Mutating a minibinder against a Myxococcus Imm30 protein

The target was an Imm30 family immunity protein from an unclassified Myxococcus, possibly a single domain of it.

Target sequence: MGTEEAVRVLLESRLMRKREEVVRFEGALEFLSSASDAEAHLVEMHLAFDDAARHLEVMHGLVHLLESFDVAAQVRAFVEVLDRLCVQAPEWTKTLLFRLLGDELASAELRRALRSGSSSSLDAAKRVLAQVVSVDDAAFAADAKQVLDALE

Starting minibinder: MLLREFMELVYKNYDRSYKEFRKYGKETFRFFIRLHRAYRELLEELDDDDDEEEAVRRLAKFFREEAPEGRLGRILRDIFDEAREALAERAR

Modelled complex:
């Protein structure tokens, strides 16, 4: 299996409606975790998130995989795809953002990437950050508000 | 289902500990892949008349035996223990 095929398998199996899809999705995750050229496909990997997925535990495997790469590379890919991701997987988008805000280095990279990114990514980020500001977890709401204010 | 509810509590606690796990990169990934497989195997073994509390104990035992040593293992253990306590409180 090559890296491009592994990414295709992630995308094709992401809903995990059958056990076969779960096995294929996890097999692709394991391949990508060891593939030396996987970092070049971070944008496409993000697009495998889907709120309709039947196995949240397996999708957390994708979260862990993405977080195993260089933080700047992860954040740039996230921002690049954010406008599409927030439509197809709004809850996973909030989860990823929530996790980035909880880390000082990742949060700084997020601010940099948003300032240099497309206007559509920036607009998507503002919408998602506003949603995070409204959650009851005060620590993350404060971080989200600070980033949101800095972007205006 | 009790086993699924337990895993949901584990992930809730895990999400709150994000920055601790990021330091360990692929070690975190590898552990969770193994945990997810153990969880799915237990789900496939369960019938309507199976002891779901025993299934939760088996998953917790897997966690204790397979968790990495050192700081990462201690953090993961705390997450699991908190999830078990929360699950027990719901049962009362």
């Amino acid at each position: 299996m090559g890296t491009e095929e592994a990414v295709r398998v992630l995308l094709e199996s992401r809903l995990m409606r059958k056990r076969e899809e779960v096995v294929r999705f996890e097999g692709a995750l394991e391949f990508l975790s060891s593939a030396s050229d996987a970092e070049a496909h971070l944008v496409e990997m993000h697009l495998a998130f889907d709120d309709a997925a039947r196995h949240l535990e397996v999708m957390h495997g994708l979260v862990h995989l993405l977080e195993s790469f260089d933080v700047a590379a992860q954040v740039r890919a996230f921002v690049e795809v954010l406008d599409r991701l927030c439509v197809q997987a709004p809850e996973w988008t909030k989860t990823l953002l929530f996790r980035l805000l909880g880390d000082e280095l990742a949060s700084a990279e997020l601010r940099r990437a948003l300032r240099s990114g497309s206007s559509s990514s920036l607009d998507a980020a503002k919408r998602v950050l506003a949603q995070v500001v409204s959650v009851d977890d005060a620590a993350f709401a404060a971080d989200a508000k600070q980033v949101l204010d800095a972007l205006e | 289902m009790l086993l699924r509810e337990f895993m949901e509590l584990v992930y809730k606690n895990y999400d709150r500990s994000y920055k601790e796990f990021r330091k360990y990169g692929k070690e975190t990934f590898r552990f969770f892949i193994r945990l997810h497989r153990a969880y799915r195997e237990l789900l496939e073994e369960l019938d309507d008349d199976d002891d779901e509390e025993e299934a939760v104990r088996r998953l917790a035992k897997f966690f204790r035996e397979e968790a990495p040593e050192g700081r990462l293992g201690r953090i993961l253990r705390d997450i699991f223990d908190e999830a078990r306590e929360a699950l027990a409180e719901r049962a009362r």

All structures and changes in binding described here were predicted computationally, and none was confirmed by measurement.

For the p.Lys26Leu + p.Arg40Lys mutant, binding to the target probably deteriorated. Both positions lay in the binder's second helix. Lys26 had rested against target Ser33 and Ser68 and hydrogen-bonded to the Ser33 backbone, while Arg40 had leaned on target Val22 and formed a salt bridge with target Glu26. Leucine's side chain cannot hydrogen-bond, and lysine keeps arginine's charge with less reach. Either could have mattered, but the mutant could not be placed reliably on the target, so its contacts were unknown. The starting design remained the baseline.

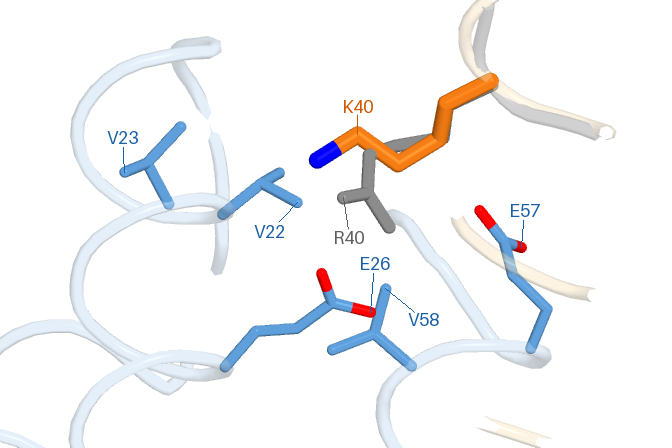
The p.Arg40Lys site near target Val22, Glu26 and Glu57, with the mutant overlaid on the earlier pose, the old side chain gray, the new one orange and target residues blue. Here and below, any dashes link polar atoms that lie close in one sampled model; the text follows the consensus of the predictions, so the two can differ.

The predicted effect of p.Asp15Glu + p.Lys26Arg on target engagement was a large reduction. Asp15, in the binder's first helix, had formed a salt bridge with target Arg99. Both mutations preserved charge but lengthened the side chain, which may have spoiled the fit at Arg99 or beside the target's serines. Again the binding geometry was too uncertain to interpret, and the pair was dropped.

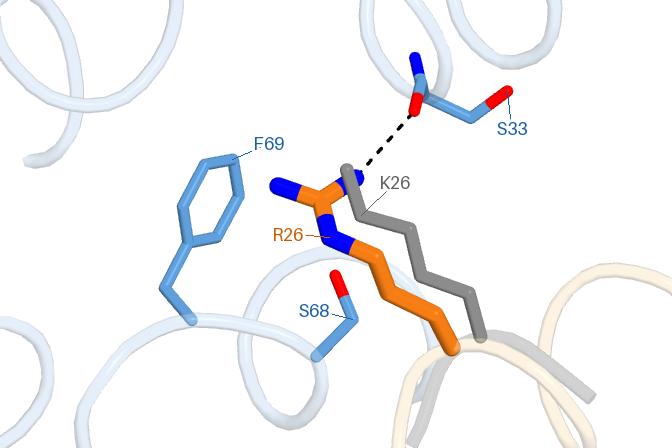
The p.Lys26Arg site with target Ser33, Ser68 and Phe69.

Next came p.His36Asn + p.Ala91Leu, with a predicted gain of affinity. His36, in the second helix, had hydrogen-bonded to the backbone of target Glu57 and touched both Glu57 and target His60. The smaller asparagine kept the bond and the Glu57 contact but no longer reached His60, suggesting that a compact amide could do the job of the ring. Binder Lys26 also switched its hydrogen bond from the backbone of target Ser33 to target Ser68. Position 91, in the fourth helix, made no lasting contact before or after, though its contribution could not be separated. This mutant became the baseline.

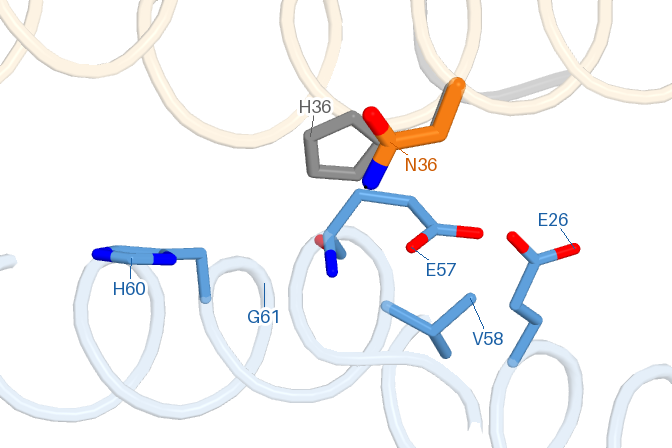
The p.His36Asn site with target Glu57, His60 and neighboring residues.

With p.Tyr18Glu made in this binder, predicted binding went up. In the baseline, this first-helix tyrosine had lain against target Arg99, whereas the glutamate found no steady partner. Binder Asp15 also lost its salt bridge to Arg99, binder Lys26 its hydrogen bond to target Ser68, and binder Phe29 its contact with target Gly61. These losses did not explain the gain, although the bulky ring was apparently dispensable. The mutation was carried forward.

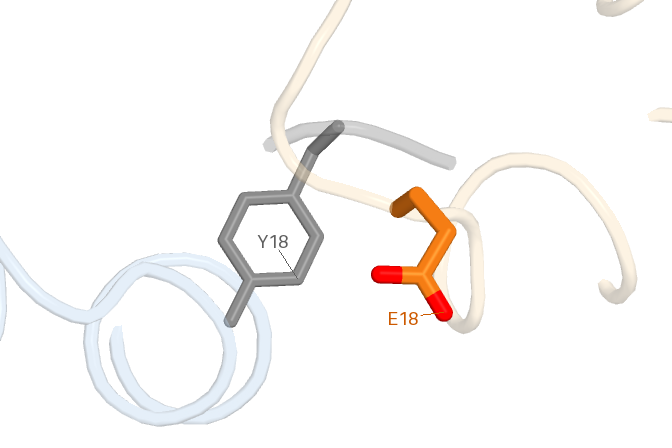
The p.Tyr18Glu site, with the old binder overlaid on the new pose and no target residue near enough to show.

For the p.Tyr11Leu + p.Glu18His + p.Glu45Gly mutant, binding probably improved. Tyr11, in the first helix, had sat against target Glu57 and His60. Leucine kept both and added target Leu56, a natural partner for a branched hydrophobic side chain. His18 reached target Gly102, while position 45 in the second helix stayed out of contact. Elsewhere, binder Met7 settled against target Glu57, and binder Lys26 regained its bond to target Ser68. Better packing along the first helix was a plausible cause, but no single mutation could be credited. All three entered the baseline.

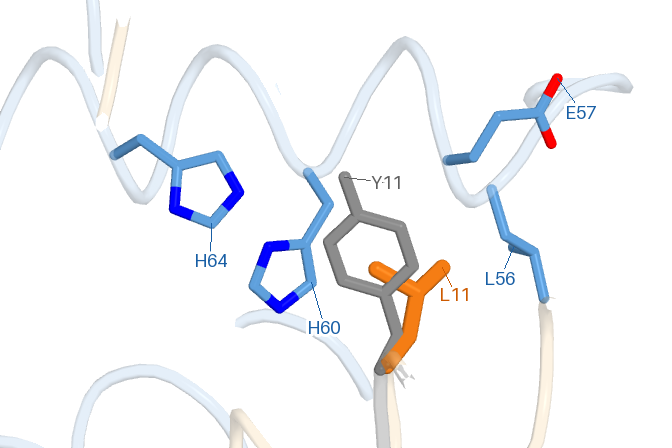
The p.Tyr11Leu site with target Leu56, Glu57, His60 and His64.

The modelled effect of p.Tyr14Thr + p.His18Ala was stronger target engagement. These positions sat a turn apart on the first helix. Tyr14 had touched target His60, His64 and Arg99. Threonine kept the His64 contact and the hydrogen bonding to Arg99, including through its own backbone. Ala18 lay against Arg99, where histidine had touched target Gly102.

Nearby, binder Asp15 gave up a hydrogen bond to target His60 and recovered its salt bridge with Arg99, and binder Lys19 met target Asp103. Farther off, binder Arg37 lost its salt bridge to target Glu26. Together, the two smaller side chains may have let the helix settle more comfortably around Arg99. Both were kept in the new baseline.

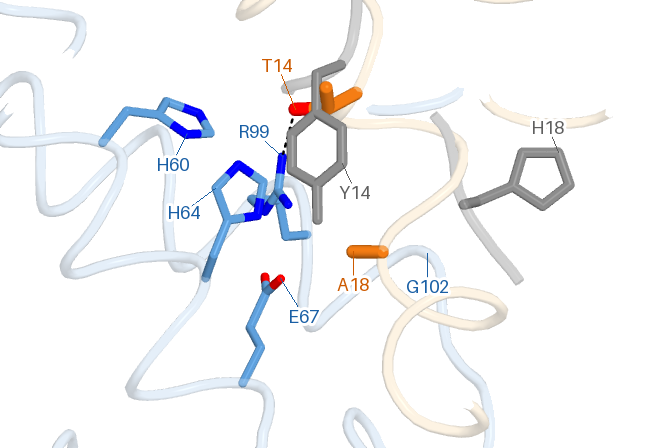
The p.Tyr14Thr and p.His18Ala sites with target His60, His64, Arg99 and Gly102.

The predicted outcome for p.Lys61Arg + p.Arg71Glu was essentially no change in affinity. These binder positions, in the third and fourth helices, had no persistent target contact with either the old or the new side chains. That probably explained why even a charge reversal passed unnoticed. Neither mutation was kept.

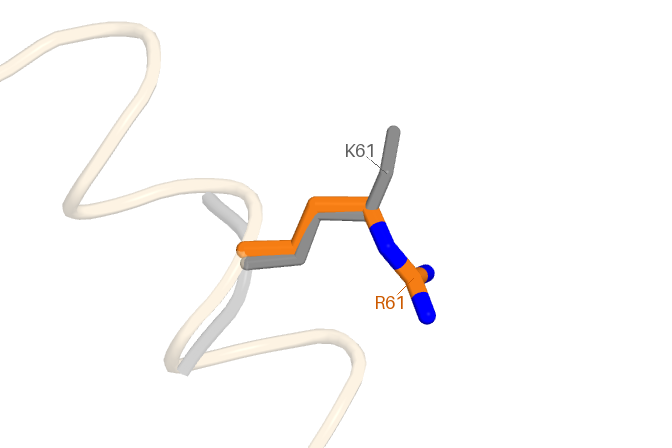
The p.Lys61Arg site, with no target residue close enough to draw.

When p.Lys26Trp + p.Phe29Gln were introduced, predicted binding went down. Binder Phe29, in the second helix, had nestled among target Leu29, Glu30, Ser33, Gly61, His64 and Leu65. Glutamine hydrogen-bonded to the backbone of target Leu29 but stayed packed only against His64 and Leu65. Binder Lys26 had touched target Ser33, Leu65 and Ser68, hydrogen-bonding to the last. Tryptophan instead lay against target Ser33 and Ser34, without that bond. A polar amide was likely a poor replacement for a ring in this partly hydrophobic hollow, but losing the lysine could also have contributed. The baseline stood.

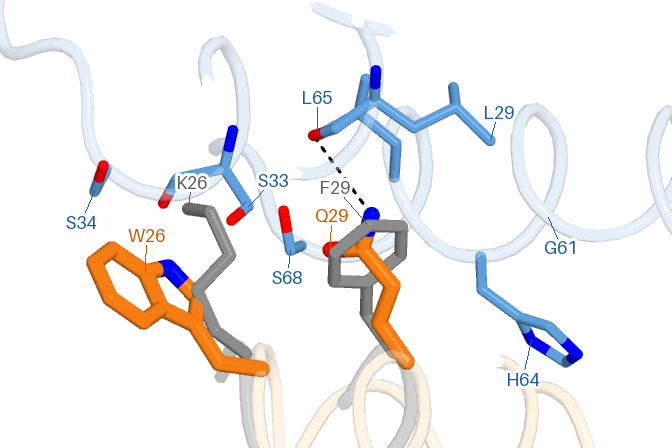
The p.Phe29Gln and p.Lys26Trp sites with target Leu29, Ser33, His64, Leu65 and Ser68.

For the p.Glu5Leu + p.Phe32Ala mutant, binding probably persisted unchanged. Position 5, in the first helix, was out of contact with either residue. Phe32, in the second, had touched target His64, and alanine still did. Binder Phe21 gained a contact with His64 as binder Thr14 lost one, and the salt bridge from binder Arg37 to target Glu26 returned. The shifts may simply have balanced out, and the pair was not adopted.

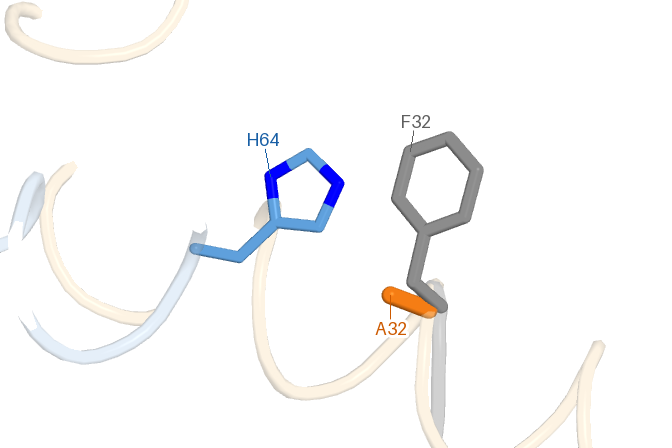
The p.Phe32Ala site beside target His64.

With p.Arg84Glu, computed target engagement was comparable to the baseline. Neither arginine nor glutamate at this fourth-helix position held a contact with the target. Binder Arg22 picked up target Glu67, and binder Arg37 again bridged to target Glu26, but neither brought an evident benefit. Arg84 was retained.

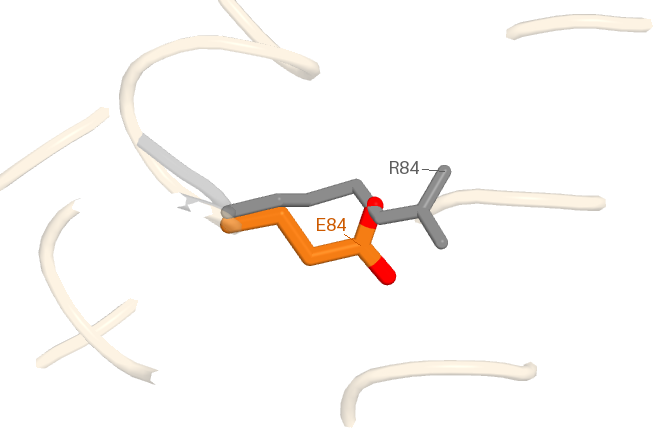
The p.Arg84Glu site, with no target residue within drawing range.

On its own, p.Phe32Ala gave no appreciable change in predicted affinity. Alanine again touched target His64, binder Phe21 replaced binder Thr14 against that histidine, and binder Arg37 paired with target Glu26. This isolated the mutation and suggested that the ring at position 32 was optional, perhaps because Phe21 could cover for it. With nothing gained, the baseline kept Phe32.

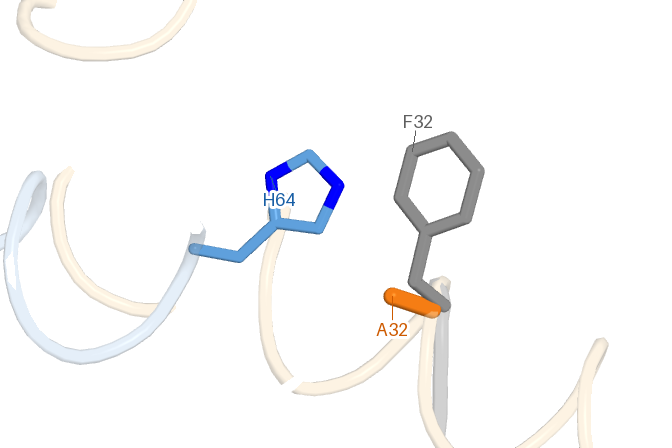
The single p.Phe32Ala mutation next to target His64.

When p.Phe21Leu was made, predicted binding stayed put. This first-helix phenylalanine had only grazed target His64 and Arg99, and leucine made no steady contact. Neighboring binder Arg22 traded its salt bridge with target Asp103 for contact with target Glu67 and hydrogen bonds to the backbones of Glu67 and target Phe69. Binder Lys26 and Phe29 lost touch with target Leu65 and Gly61, respectively. Arg22 thus seemed able to use alternative polar partners. The mutation was set aside.

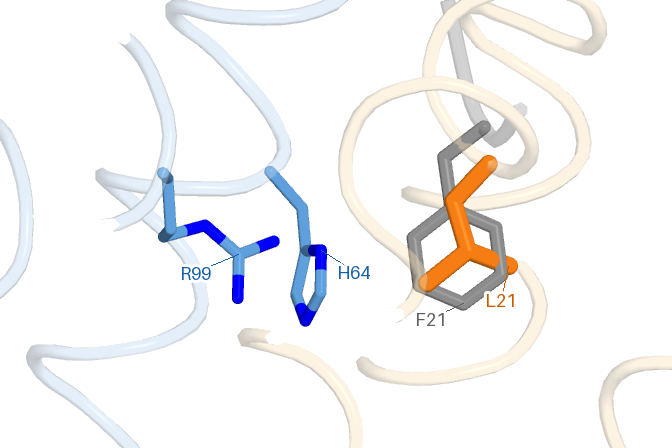
The p.Phe21Leu site with target His64 and Arg99.

For the p.Leu3Ile + p.Glu8Arg mutant, binding probably remained about the same. Both lay early in the first helix, where position 3 stayed clear of the target. Glu8 and its arginine replacement each rested against target Leu56, so that contact likely depended on the carbon stem of the side chain more than its charge. The bridge between binder Arg37 and target Glu26 reappeared, and the baseline was left as it was.

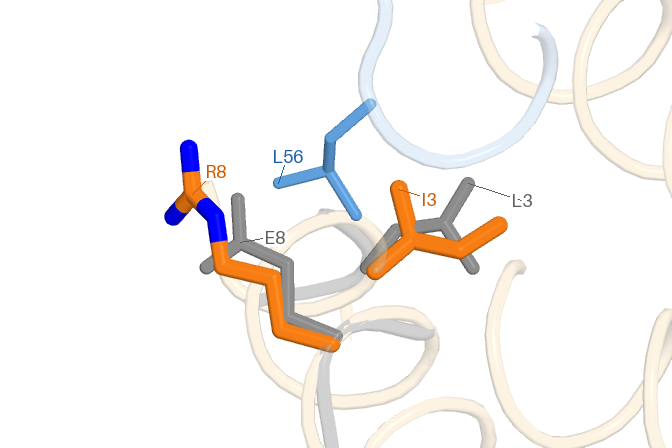
The p.Glu8Arg and p.Leu3Ile sites, shown with target Leu56.

The expected effect of p.Arg22Leu + p.Gly25Ile + p.Glu44Asp was sharply reduced target engagement. Arg22, in the binder's first helix, had lain against target Val71, hydrogen-bonded to target Gln74 and formed a salt bridge with target Asp103. Leucine lost all of these and touched only target Glu67. In the following loop, Gly25 had just brushed target Ser68, while isoleucine pressed against Glu67 and Ser68. Asp44, in the second helix, preserved the salt bridge to target Arg19.

Binder Lys26 also came away from target Ser33 and Leu65, and binder Thr14 from target His64. Removing the arginine's polar bonds and putting a branched residue into a glycine loop were both plausible causes, though neither was tested alone. All three mutations were discarded.

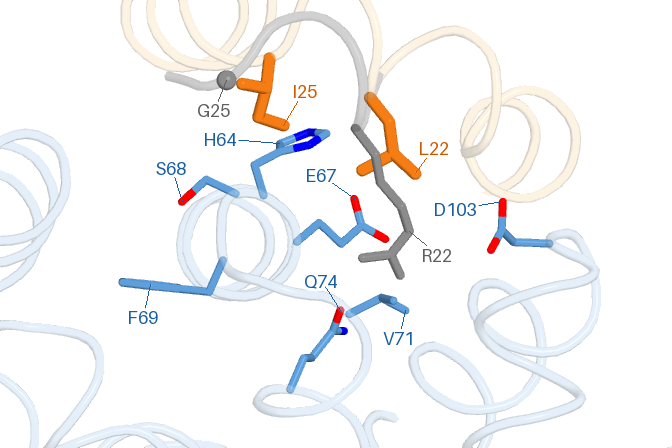
The p.Arg22Leu and p.Gly25Ile sites with target Glu67, Ser68, Val71, Gln74 and Asp103.

For p.Leu9Phe + p.Glu52Asp, the prediction was no real change in affinity. These positions, in the binder's first and third helices, had no stable target contact before or after. Binder Leu11 picked up a contact with target Leu56, without a clear benefit, and the pair was not carried forward.

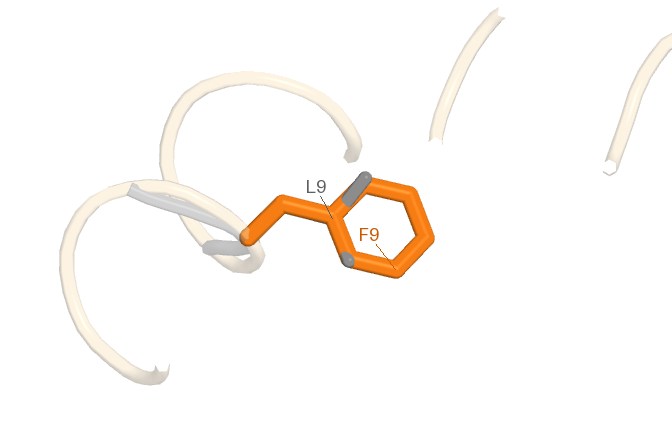
The p.Leu9Phe site, with no target residue near enough to appear.

The best design overall was therefore the baseline reached with p.Tyr14Thr + p.His18Ala. Relative to the start it carried p.Tyr11Leu + p.Tyr14Thr + p.Tyr18Ala + p.His36Asn + p.Glu45Gly + p.Ala91Leu. It was predicted to bind far better, with a confidently modelled interface.

Final sequence: MLLREFMELVLKNTDRSAKEFRKYGKETFRFFIRLNRAYRELLEGLDDDDDEEEAVRRLAKFFREEAPEGRLGRILRDIFDEAREALAERLR

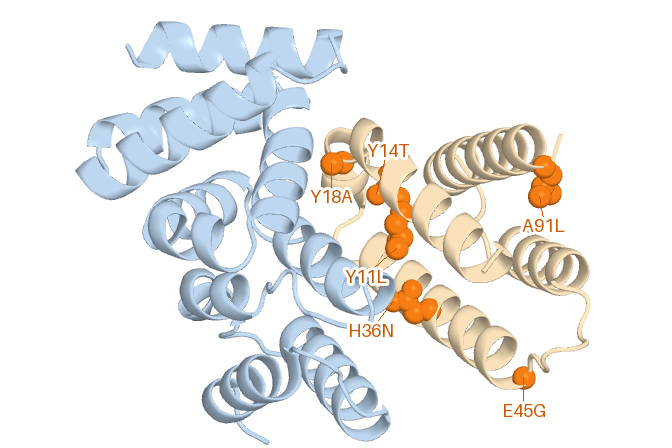
The final complex, with the target pale blue, the binder pale orange and side chains that differ from the start as orange spheres.

The predictions favored a binder whose first two helices carried the interface. On the first, they preferred modest side chains to the original tyrosines: hydrophobic Leu11 by target Glu57 and His60, small polar Thr14 by target His64 and Arg99, and Ala18 against Arg99, with Asp15 supplying the opposite charge. They also favored keeping the long, positive Arg22 near target Gln74 and Asp103, followed by glycine at binder position 25.

On the second helix, the favored design had Lys26 bonding to target Ser68, aromatic Phe29 between target Leu29, His64 and Leu65, and compact Asn36 bonding to the backbone of target Glu57. Binder Arg37, Arg40 and Glu44 complemented target Glu30, Glu26 and Arg19, respectively. Binder positions 8, 21 and 32 tolerated the substitutions tried, and mutants confined to positions away from the interface made little predicted difference.

The predictions argued against combinations that replaced binder Lys26, made position 29 polar, or put hydrophobic residues at 22 and 25. Even charge-preserving swaps at 15 and 40 appeared in weaker predicted binders, although always alongside a change at 26, so these cautions applied to groups of mutations more firmly than to any single one.